# Mutating a nanobody against phosphoglucosamine mutase

A tryptophan on a helix, offering its broad indole ring amid many acidic side chains, marks this site on phosphoglucosamine mutase from Methanobacteriaceae. The sequence shown may be just one domain of the enzyme, and the binder is a nanobody. Structures and outcomes alike are computer predictions about the interface, unconfirmed by experiment.

Target: MEIISKEKKPLSILIEELPSYQSQKRKVECPDNRKEEIMEKIAEATCEFEVDTKDGVKIFTEEGWVIIRPSGTEPIFRCFAEAKNEEDAKKMAEWGISLVLEQLKS

Starting nanobody: QVQLVESGGGLVQAGGSLRLSCAASGRTSAAAITGWFRQAPGKEREFVAAIDWNGVETYYADSVKGRFTISRDNAKNTVYLQMNSLKPEDTAVYYCAAPRSFRNPPDASRYHYWGQGTQVTVSS

Predicted starting complex, target first:
Amino acid sequence: MEIISKEKKPLSILIEELPSYQSQKRKVECPDNRKEEIMEKIAEATCEFEVDTKDGVKIFTEEGWVIIRPSGTEPIFRCFAEAKNEEDAKKMAEWGISLVLEQLKS
Amino acid sequence: QVQLVESGGGLVQAGGSLRLSCAASGRTSAAAITGWFRQAPGKEREFVAAIDWNGVETYYADSVKGRFTISRDNAKNTVYLQMNSLKPEDTAVYYCAAPRSFRNPPDASRYHYWGQGTQVTVSS
Repeated sequence: MEIISKEKKPLSILIEELPSYQSQKRKVECPDNRKEEIMEKIAEATCEFEVDTKDGVKIFTEEGWVIIRPSGTEPIFRCFAEAKNEEDAKKMAEWGISLVLEQLKS
Repeated sequence: QVQLVESGGGLVQAGGSLRLSCAASGRTSAAAITGWFRQAPGKEREFVAAIDWNGVETYYADSVKGRFTISRDNAKNTVYLQMNSLKPEDTAVYYCAAPRSFRNPPDASRYHYWGQGTQVTVSS
């Protein structure tokens, strides 16, 4: 929202201008020394999707997007999914975590 | 790019069985959903079955329910279609495909990656 900071619109008007998205968050333990390898493998494994790797792996789907990001401070991966409905966000977040878990098995 | 390769097609008598395989080439098979479609000569491509990434949700066209079973082996990066009690009307080229969507997939227009197909012929 590029022009919110100095306008005195009621919050309810600003909320009506925003798309209605649902979000889901998950985390899974991962040794720090495996994080870089797993990020590379997830990017390879999801090449059929449009992917942005500037900050973790962000995977774009028709329903929304999933980002998979290693924590800088804890031995975990975080997965954040956003979609227009909660069921899709839940499935996408669960799918994102499964990508990490699959790579941890190797 | 993702490459999907079907195998297991062939000629079989009515009442017989075949198992089709859909293997993803390389290490790119994190597809959220994998589906099977078929196309008989002169007809539109039609949905057969699909399976989600963890194998929990499966979907079947009414014409194959009870006869076909979709499954997956993620260690082998492969999705299977077990086809039992085959009928002459099951004769078609069978394609596996993957969408960029998590949604329920009878809609072929949501599938962006397609295999080359494998012929199944059921003789009476």

Numbering runs sequentially along each chain, without an antibody scheme. The tryptophan is target Trp95, met by binder Ala30 and Ala32 in CDR1, Trp53 in CDR2 and Phe102 in CDR3. Around it, binder Glu57, Arg103 and Arg110 form salt bridges with target Lys91, Asp88 and Glu62, respectively. Each variant is made from, and compared with, the best design so far.

## A30D + A32L

A30D + A32L is predicted to bind far worse. Binder Ala30 rests against target Ala45 and hydrogen-bonds through its backbone to target Trp95, whose ring binder Ala32 also touches. The variant cannot be placed reliably. A charge or extra bulk may fit poorly in these close quarters.

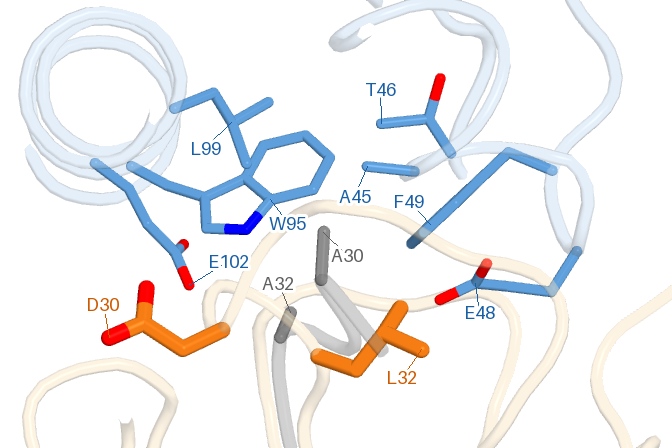
A30D + A32L laid onto the earlier pose near target Ala45 and Trp95, with old side chains gray, new ones orange and target residues blue. The close-ups each come from a single predicted structure, whose polar contacts are dashed; the text counts only contacts that most of the models share.

## A32P + S101G

A32P + S101G is predicted to bind far better. Binder Pro32 keeps alanine's contact with target Trp95 and also reaches target Phe49. Binder Ser101 had touched target Glu62 and hydrogen-bonded to Glu63, whereas glycine only grazes them.

Proline's ring suits aromatic neighbours and may stiffen CDR1, while glycine may let CDR3 turn more easily. Their contributions cannot be separated, and both mutations are carried forward.

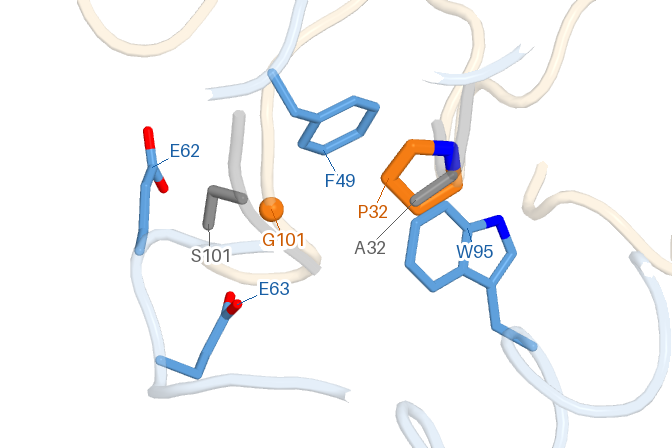
A32P + S101G with target Phe49, Glu62, Glu63 and Trp95.

## P99M + R100L

P99M + R100L is expected to help. Binder Arg100 had lain against target Phe49 and hydrogen-bonded to the backbones of Glu48 and Glu62. Leucine gives up those bonds and nestles against target Glu48 and Phe49, plausibly a good nonpolar match for the ring. Binder Met99 loses proline's faint contact with Phe49, so any contribution is probably indirect. Both mutations join the best design so far.

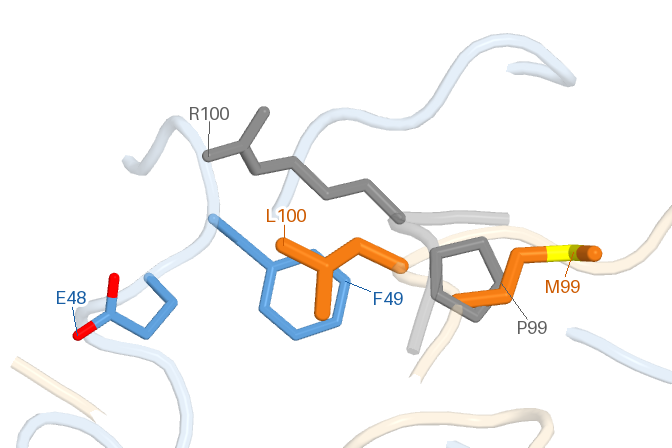
P99M + R100L with target Glu48 and Phe49.

## W53V + F102R

W53V + F102R is strongly disfavored by the calculation. Binder Trp53 covers target Lys91, Glu94 and Trp95 and hydrogen-bonds to Ser98. Binder Phe102 sits among target Glu63, Lys91, Met92 and Trp95. With both rings gone, no dependable pose emerges, perhaps because valine is too short and arginine too polar to replace their packing.

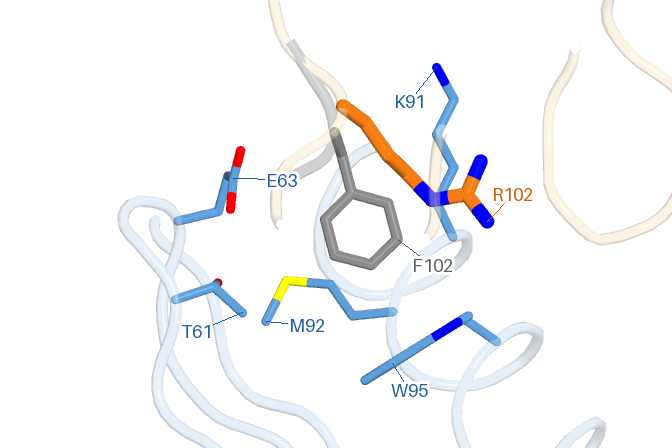
F102R laid onto the earlier pose near target Glu63, Met92 and Trp95.

## G101K + R103Y

G101K + R103Y is expected to hurt badly. Where glycine only brushed target Glu63, binder Lys101 forms a salt bridge with target Glu62. Binder Tyr103 hydrogen-bonds to that same glutamate, but arginine's bridge to target Asp88 disappears. The new contacts may not repay the loss of that pairing or of glycine's flexibility.

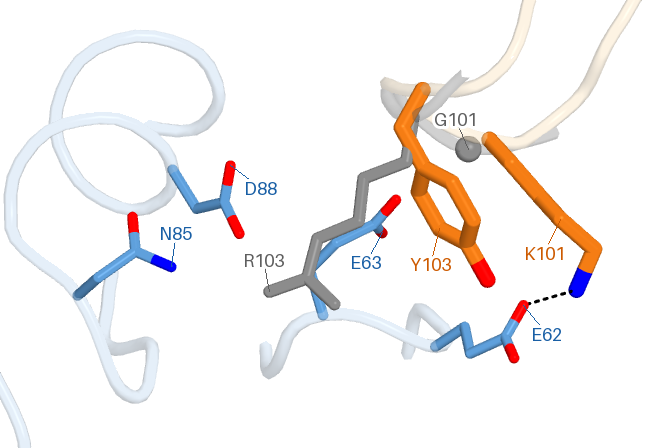
G101K + R103Y with target Glu62, Glu63 and Asp88.

## R27F + R110G

R27F + R110G is predicted to impair binding. In CDR1, binder Arg27 scarcely reaches target Cys47, while phenylalanine settles against target Ala45 and Glu48. In CDR3, Gly110 cannot keep the salt bridge to target Glu62. Other contacts also go, including binder Trp53's hydrogen bond to target Ser98. Removing two positive charges plausibly costs something on so acidic a surface.

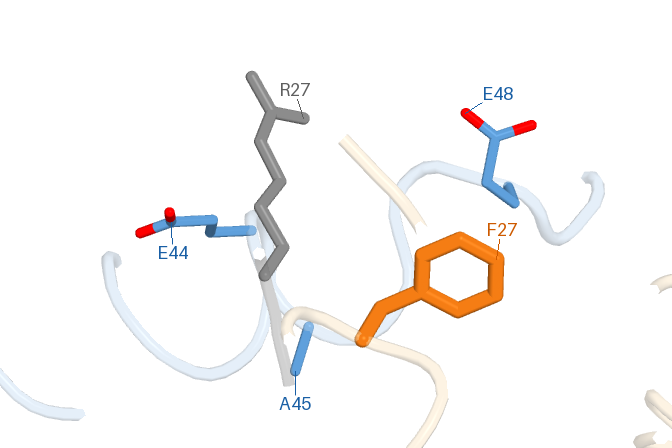
R27F near target Ala45 and Glu48, with the old binder laid onto the new pose.

## P32V + F102D

P32V + F102D is predicted to bind much worse. It removes the binder proline that touches target Phe49 and Trp95, along with the ring beside target Met92, and the resulting pose is uncertain. Aspartate seems ill suited to binder position 102, where it would face nonpolar groups and the like charge of target Glu63.

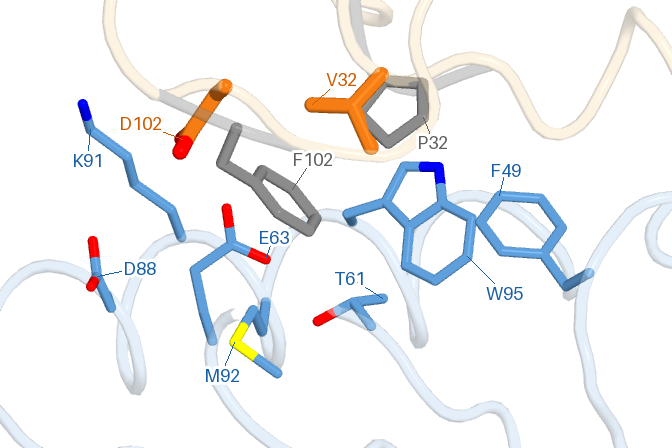
P32V + F102D laid onto the earlier pose near target Phe49, Glu63, Met92 and Trp95.

## L100F + R103Q

The calculation disfavors L100F + R103Q. Binder Phe100 touches target Glu48 and Phe49, as leucine did. Binder Gln103 still reaches target Asp88, but a hydrogen bond replaces the salt bridge. The backbone bond from binder Phe102 to target Glu63 also goes, while Gln103 makes one. Lost charge is a plausible cause, though the larger ring may contribute.

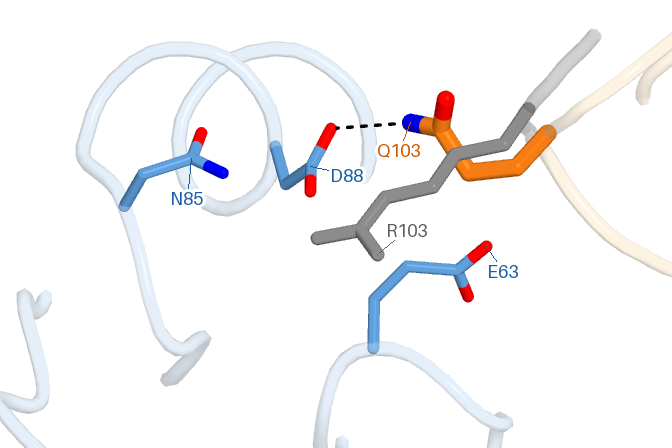
R103Q with target Glu63, Asn85 and Asp88.

## W53F + G101R

W53F + G101R is expected to hurt greatly. Binder Phe53 stays against target Glu94 and Trp95 but loses the Lys91 contact and cannot hydrogen-bond to Ser98. Binder Arg101 gains a salt bridge with target Glu62. As with lysine there, an attractive charge pair is no guarantee of a better prediction.

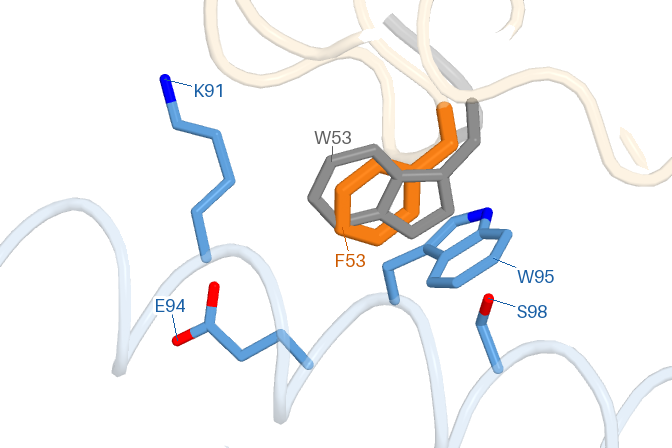
W53F with target Lys91, Glu94, Trp95 and Ser98.

## W53Q + F102H

W53Q + F102H is predicted to impair binding severely. Both binder rings that met target Trp95 give way to smaller, more polar groups, and the variant finds no trustworthy placement. Histidine is still aromatic, which hints that this patch needs hydrophobic surface, although the glutamine could also be responsible.

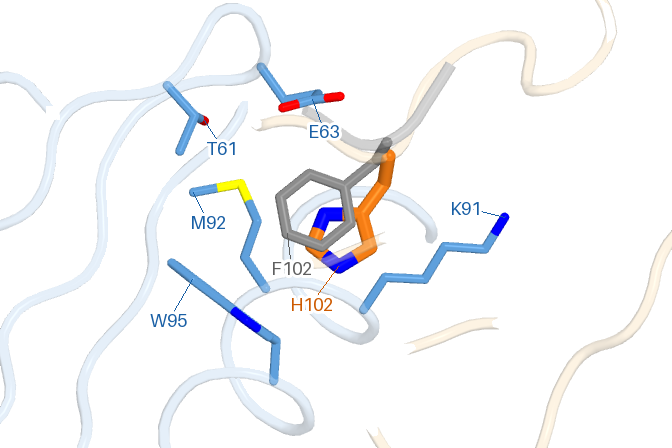
F102H with target Glu63, Met92 and Trp95.

## R27A + R110F

R27A + R110F is predicted to bind worse. Binder Ala27 now touches target Glu48. Binder Phe110 stays next to target Glu62 but cannot form arginine's salt bridge. Together with R110G, this suggests that charge matters at 110, with the caveat that both variants also remove binder Arg27.

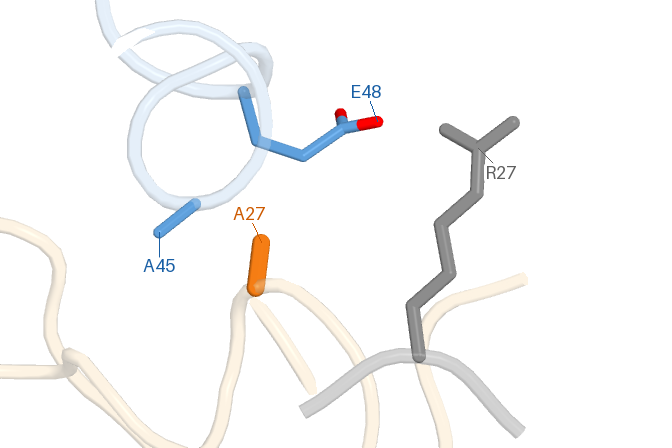
R27A near target Ala45 and Glu48, with the old binder laid onto the new pose.

## F102Q + R103Y

F102Q + R103Y is heavily disfavored by the calculation. CDR3 gives up both its ring against target Met92 and Trp95 and its charge opposite target Asp88. The pose is too doubtful to read new contacts from, as might follow from losing neighbouring anchors.

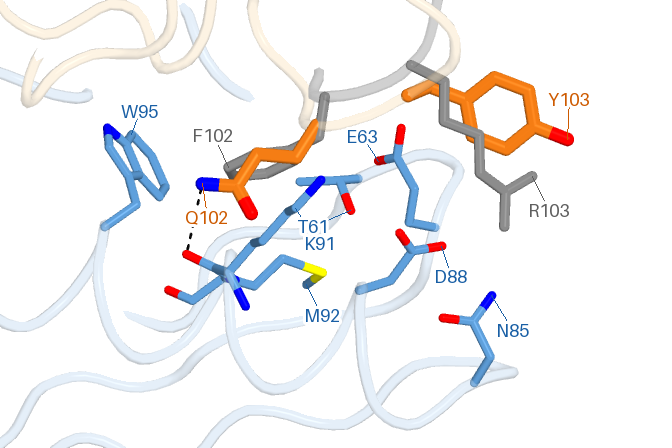
F102Q + R103Y with target Asp88, Met92 and Trp95.

## P32V + W53F

P32V + W53F is expected to hurt. Binder Val32 keeps target Trp95 but lets go of Phe49, and binder Phe53 again lacks the hydrogen bond to target Ser98. Binder Glu57 also comes close to target Glu87, a potentially repulsive pairing. Valine may be nonpolar enough yet lack proline's shape.

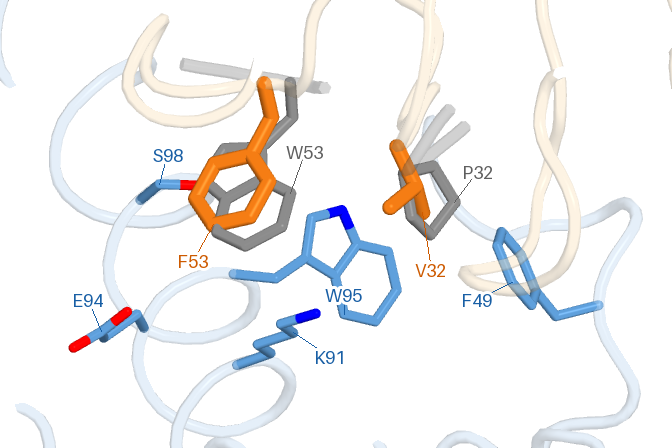
P32V + W53F with target Phe49, Trp95 and Ser98.

## F102Q + Y113H

F102Q + Y113H is predicted to bind far worse. In CDR3, His113 preserves tyrosine's packing and hydrogen bond with target Glu48. Binder Gln102 hydrogen-bonds to the backbone of target Lys91 and still touches Met92, but no longer meets Trp95. Losing that aromatic contact is the likelier explanation.

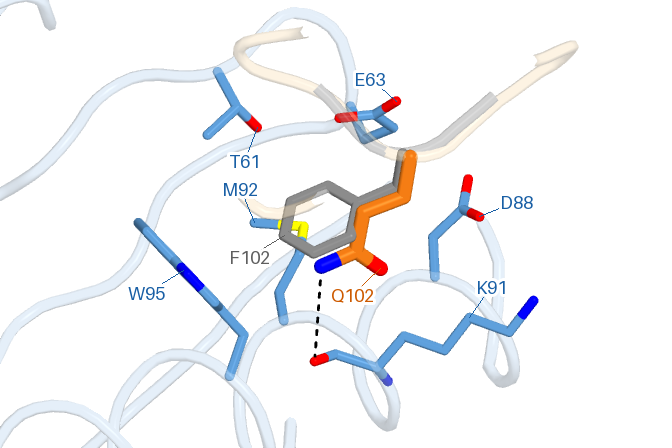
F102Q with target Lys91, Met92 and Trp95.

## G101A + R103I

G101A + R103I is predicted to impair binding. Binder Ala101, like glycine, hardly contacts target Glu63. Binder Ile103 lies against that glutamate but offers target Asp88 no charge. The missing salt bridge may explain the result, as may a less flexible loop.

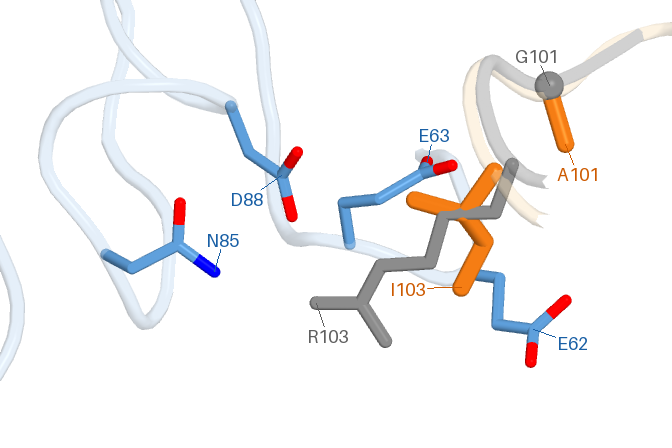
G101A + R103I with target Glu63 and Asp88.

## W53F + A108E

W53F + A108E is expected to leave binding about the same. Binder position 108, in CDR3, has no lasting target contact before or after. Binder Phe53 retains target Trp95 and trades Lys91, Glu94 and the hydrogen bond for packing against Ser98, Leu99 and Glu102.

Unless A108E compensates, phenylalanine seems tolerable at 53, which casts suspicion on its earlier partners G101R and P32V. The best design so far stays unchanged.

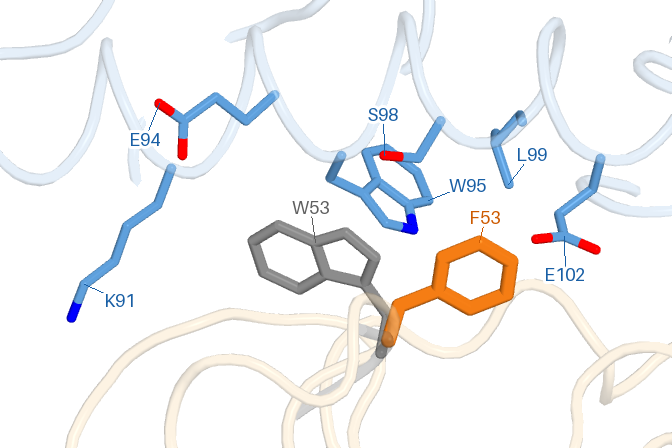
W53F with target Trp95, Ser98, Leu99 and Glu102.

## A30Y + W53R

The calculation strongly disfavors A30Y + W53R. Binder Tyr30 keeps alanine's contacts and adds target Leu99 and a hydrogen bond to target Gln103. Binder Arg53 touches target Trp95 and pairs with target Glu102, but leaves Lys91, Glu94 and Ser98. These gains may not replace a flat ring across the helix, or tyrosine may crowd CDR1.

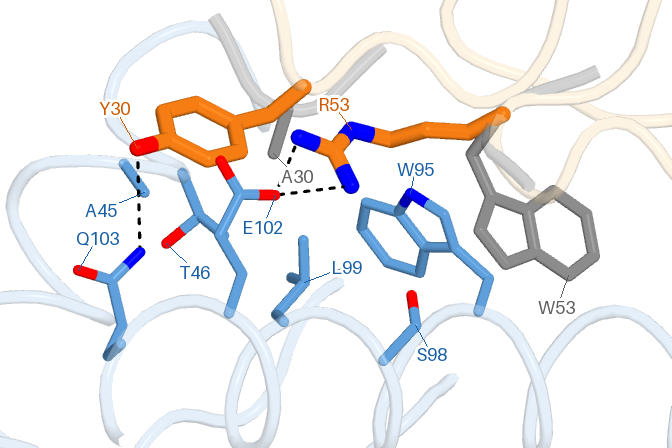
A30Y + W53R with target Ala45, Trp95, Glu102 and Gln103.

## P32A + W53F

P32A + W53F is predicted to bind much worse. Binder Ala32 touches target Trp95 but not Phe49, and binder Phe53 loses target Lys91 and the bond to Ser98. The pose shifts, and binder Val2 and Leu100 stop packing against target Glu48. Since W53F can be tolerated, the result suggests that proline helps seat the nanobody.

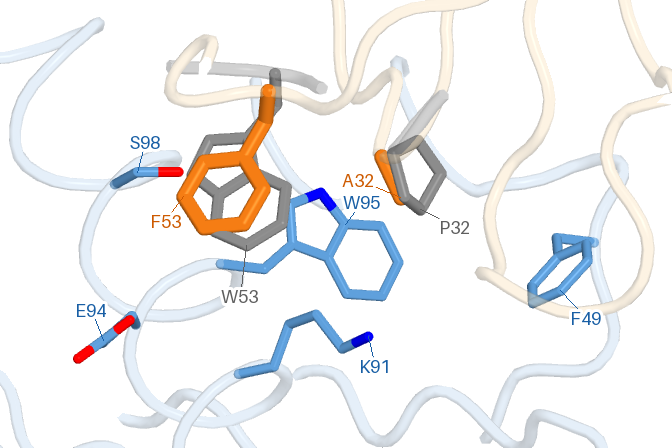
P32A + W53F with target Phe49, Trp95 and Ser98.

## What this target wants from a binder

The best design overall carries A32P + P99M + R100L + S101G. It has a confidently modelled interface and is predicted to bind far better than the start.

Final nanobody: QVQLVESGGGLVQAGGSLRLSCAASGRTSAAPITGWFRQAPGKEREFVAAIDWNGVETYYADSVKGRFTISRDNAKNTVYLQMNSLKPEDTAVYYCAAMLGFRNPPDASRYHYWGQGTQVTVSS

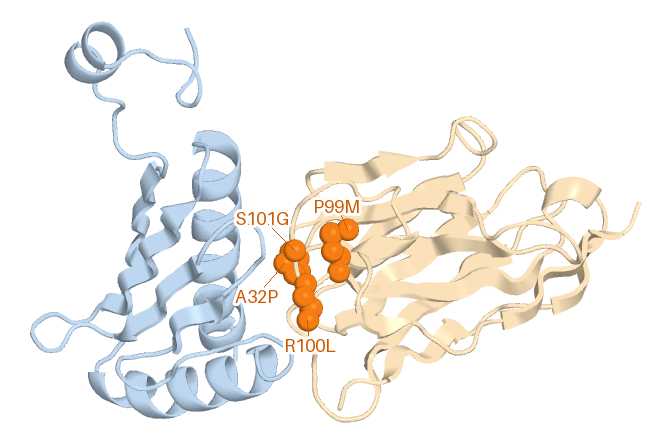
The final complex, with the target pale blue, the binder pale orange and side chains that differ from the start as orange spheres.

The predictions favor rings around target Trp95: proline at binder position 32, an aromatic residue at 53 and phenylalanine at 102. Binder Pro32 and Leu100 also cover target Phe49, while Val2 and Tyr113 hold target Glu48. Small residues, alanine at binder position 30 and glycine at 101, appear to suit the loops. Around this core, the favored design keeps binder Arg103 opposite target Asp88, Arg110 opposite Glu62 and Glu57 opposite Lys91, though that last pair is untested.

The predictions argue against polar or charged replacements for binder Phe102, nonaromatic residues at 53, long positive side chains at 101, and giving up Pro32 or the salt-bridging arginines. Because the mutations come in pairs, each of these preferences remains an inference.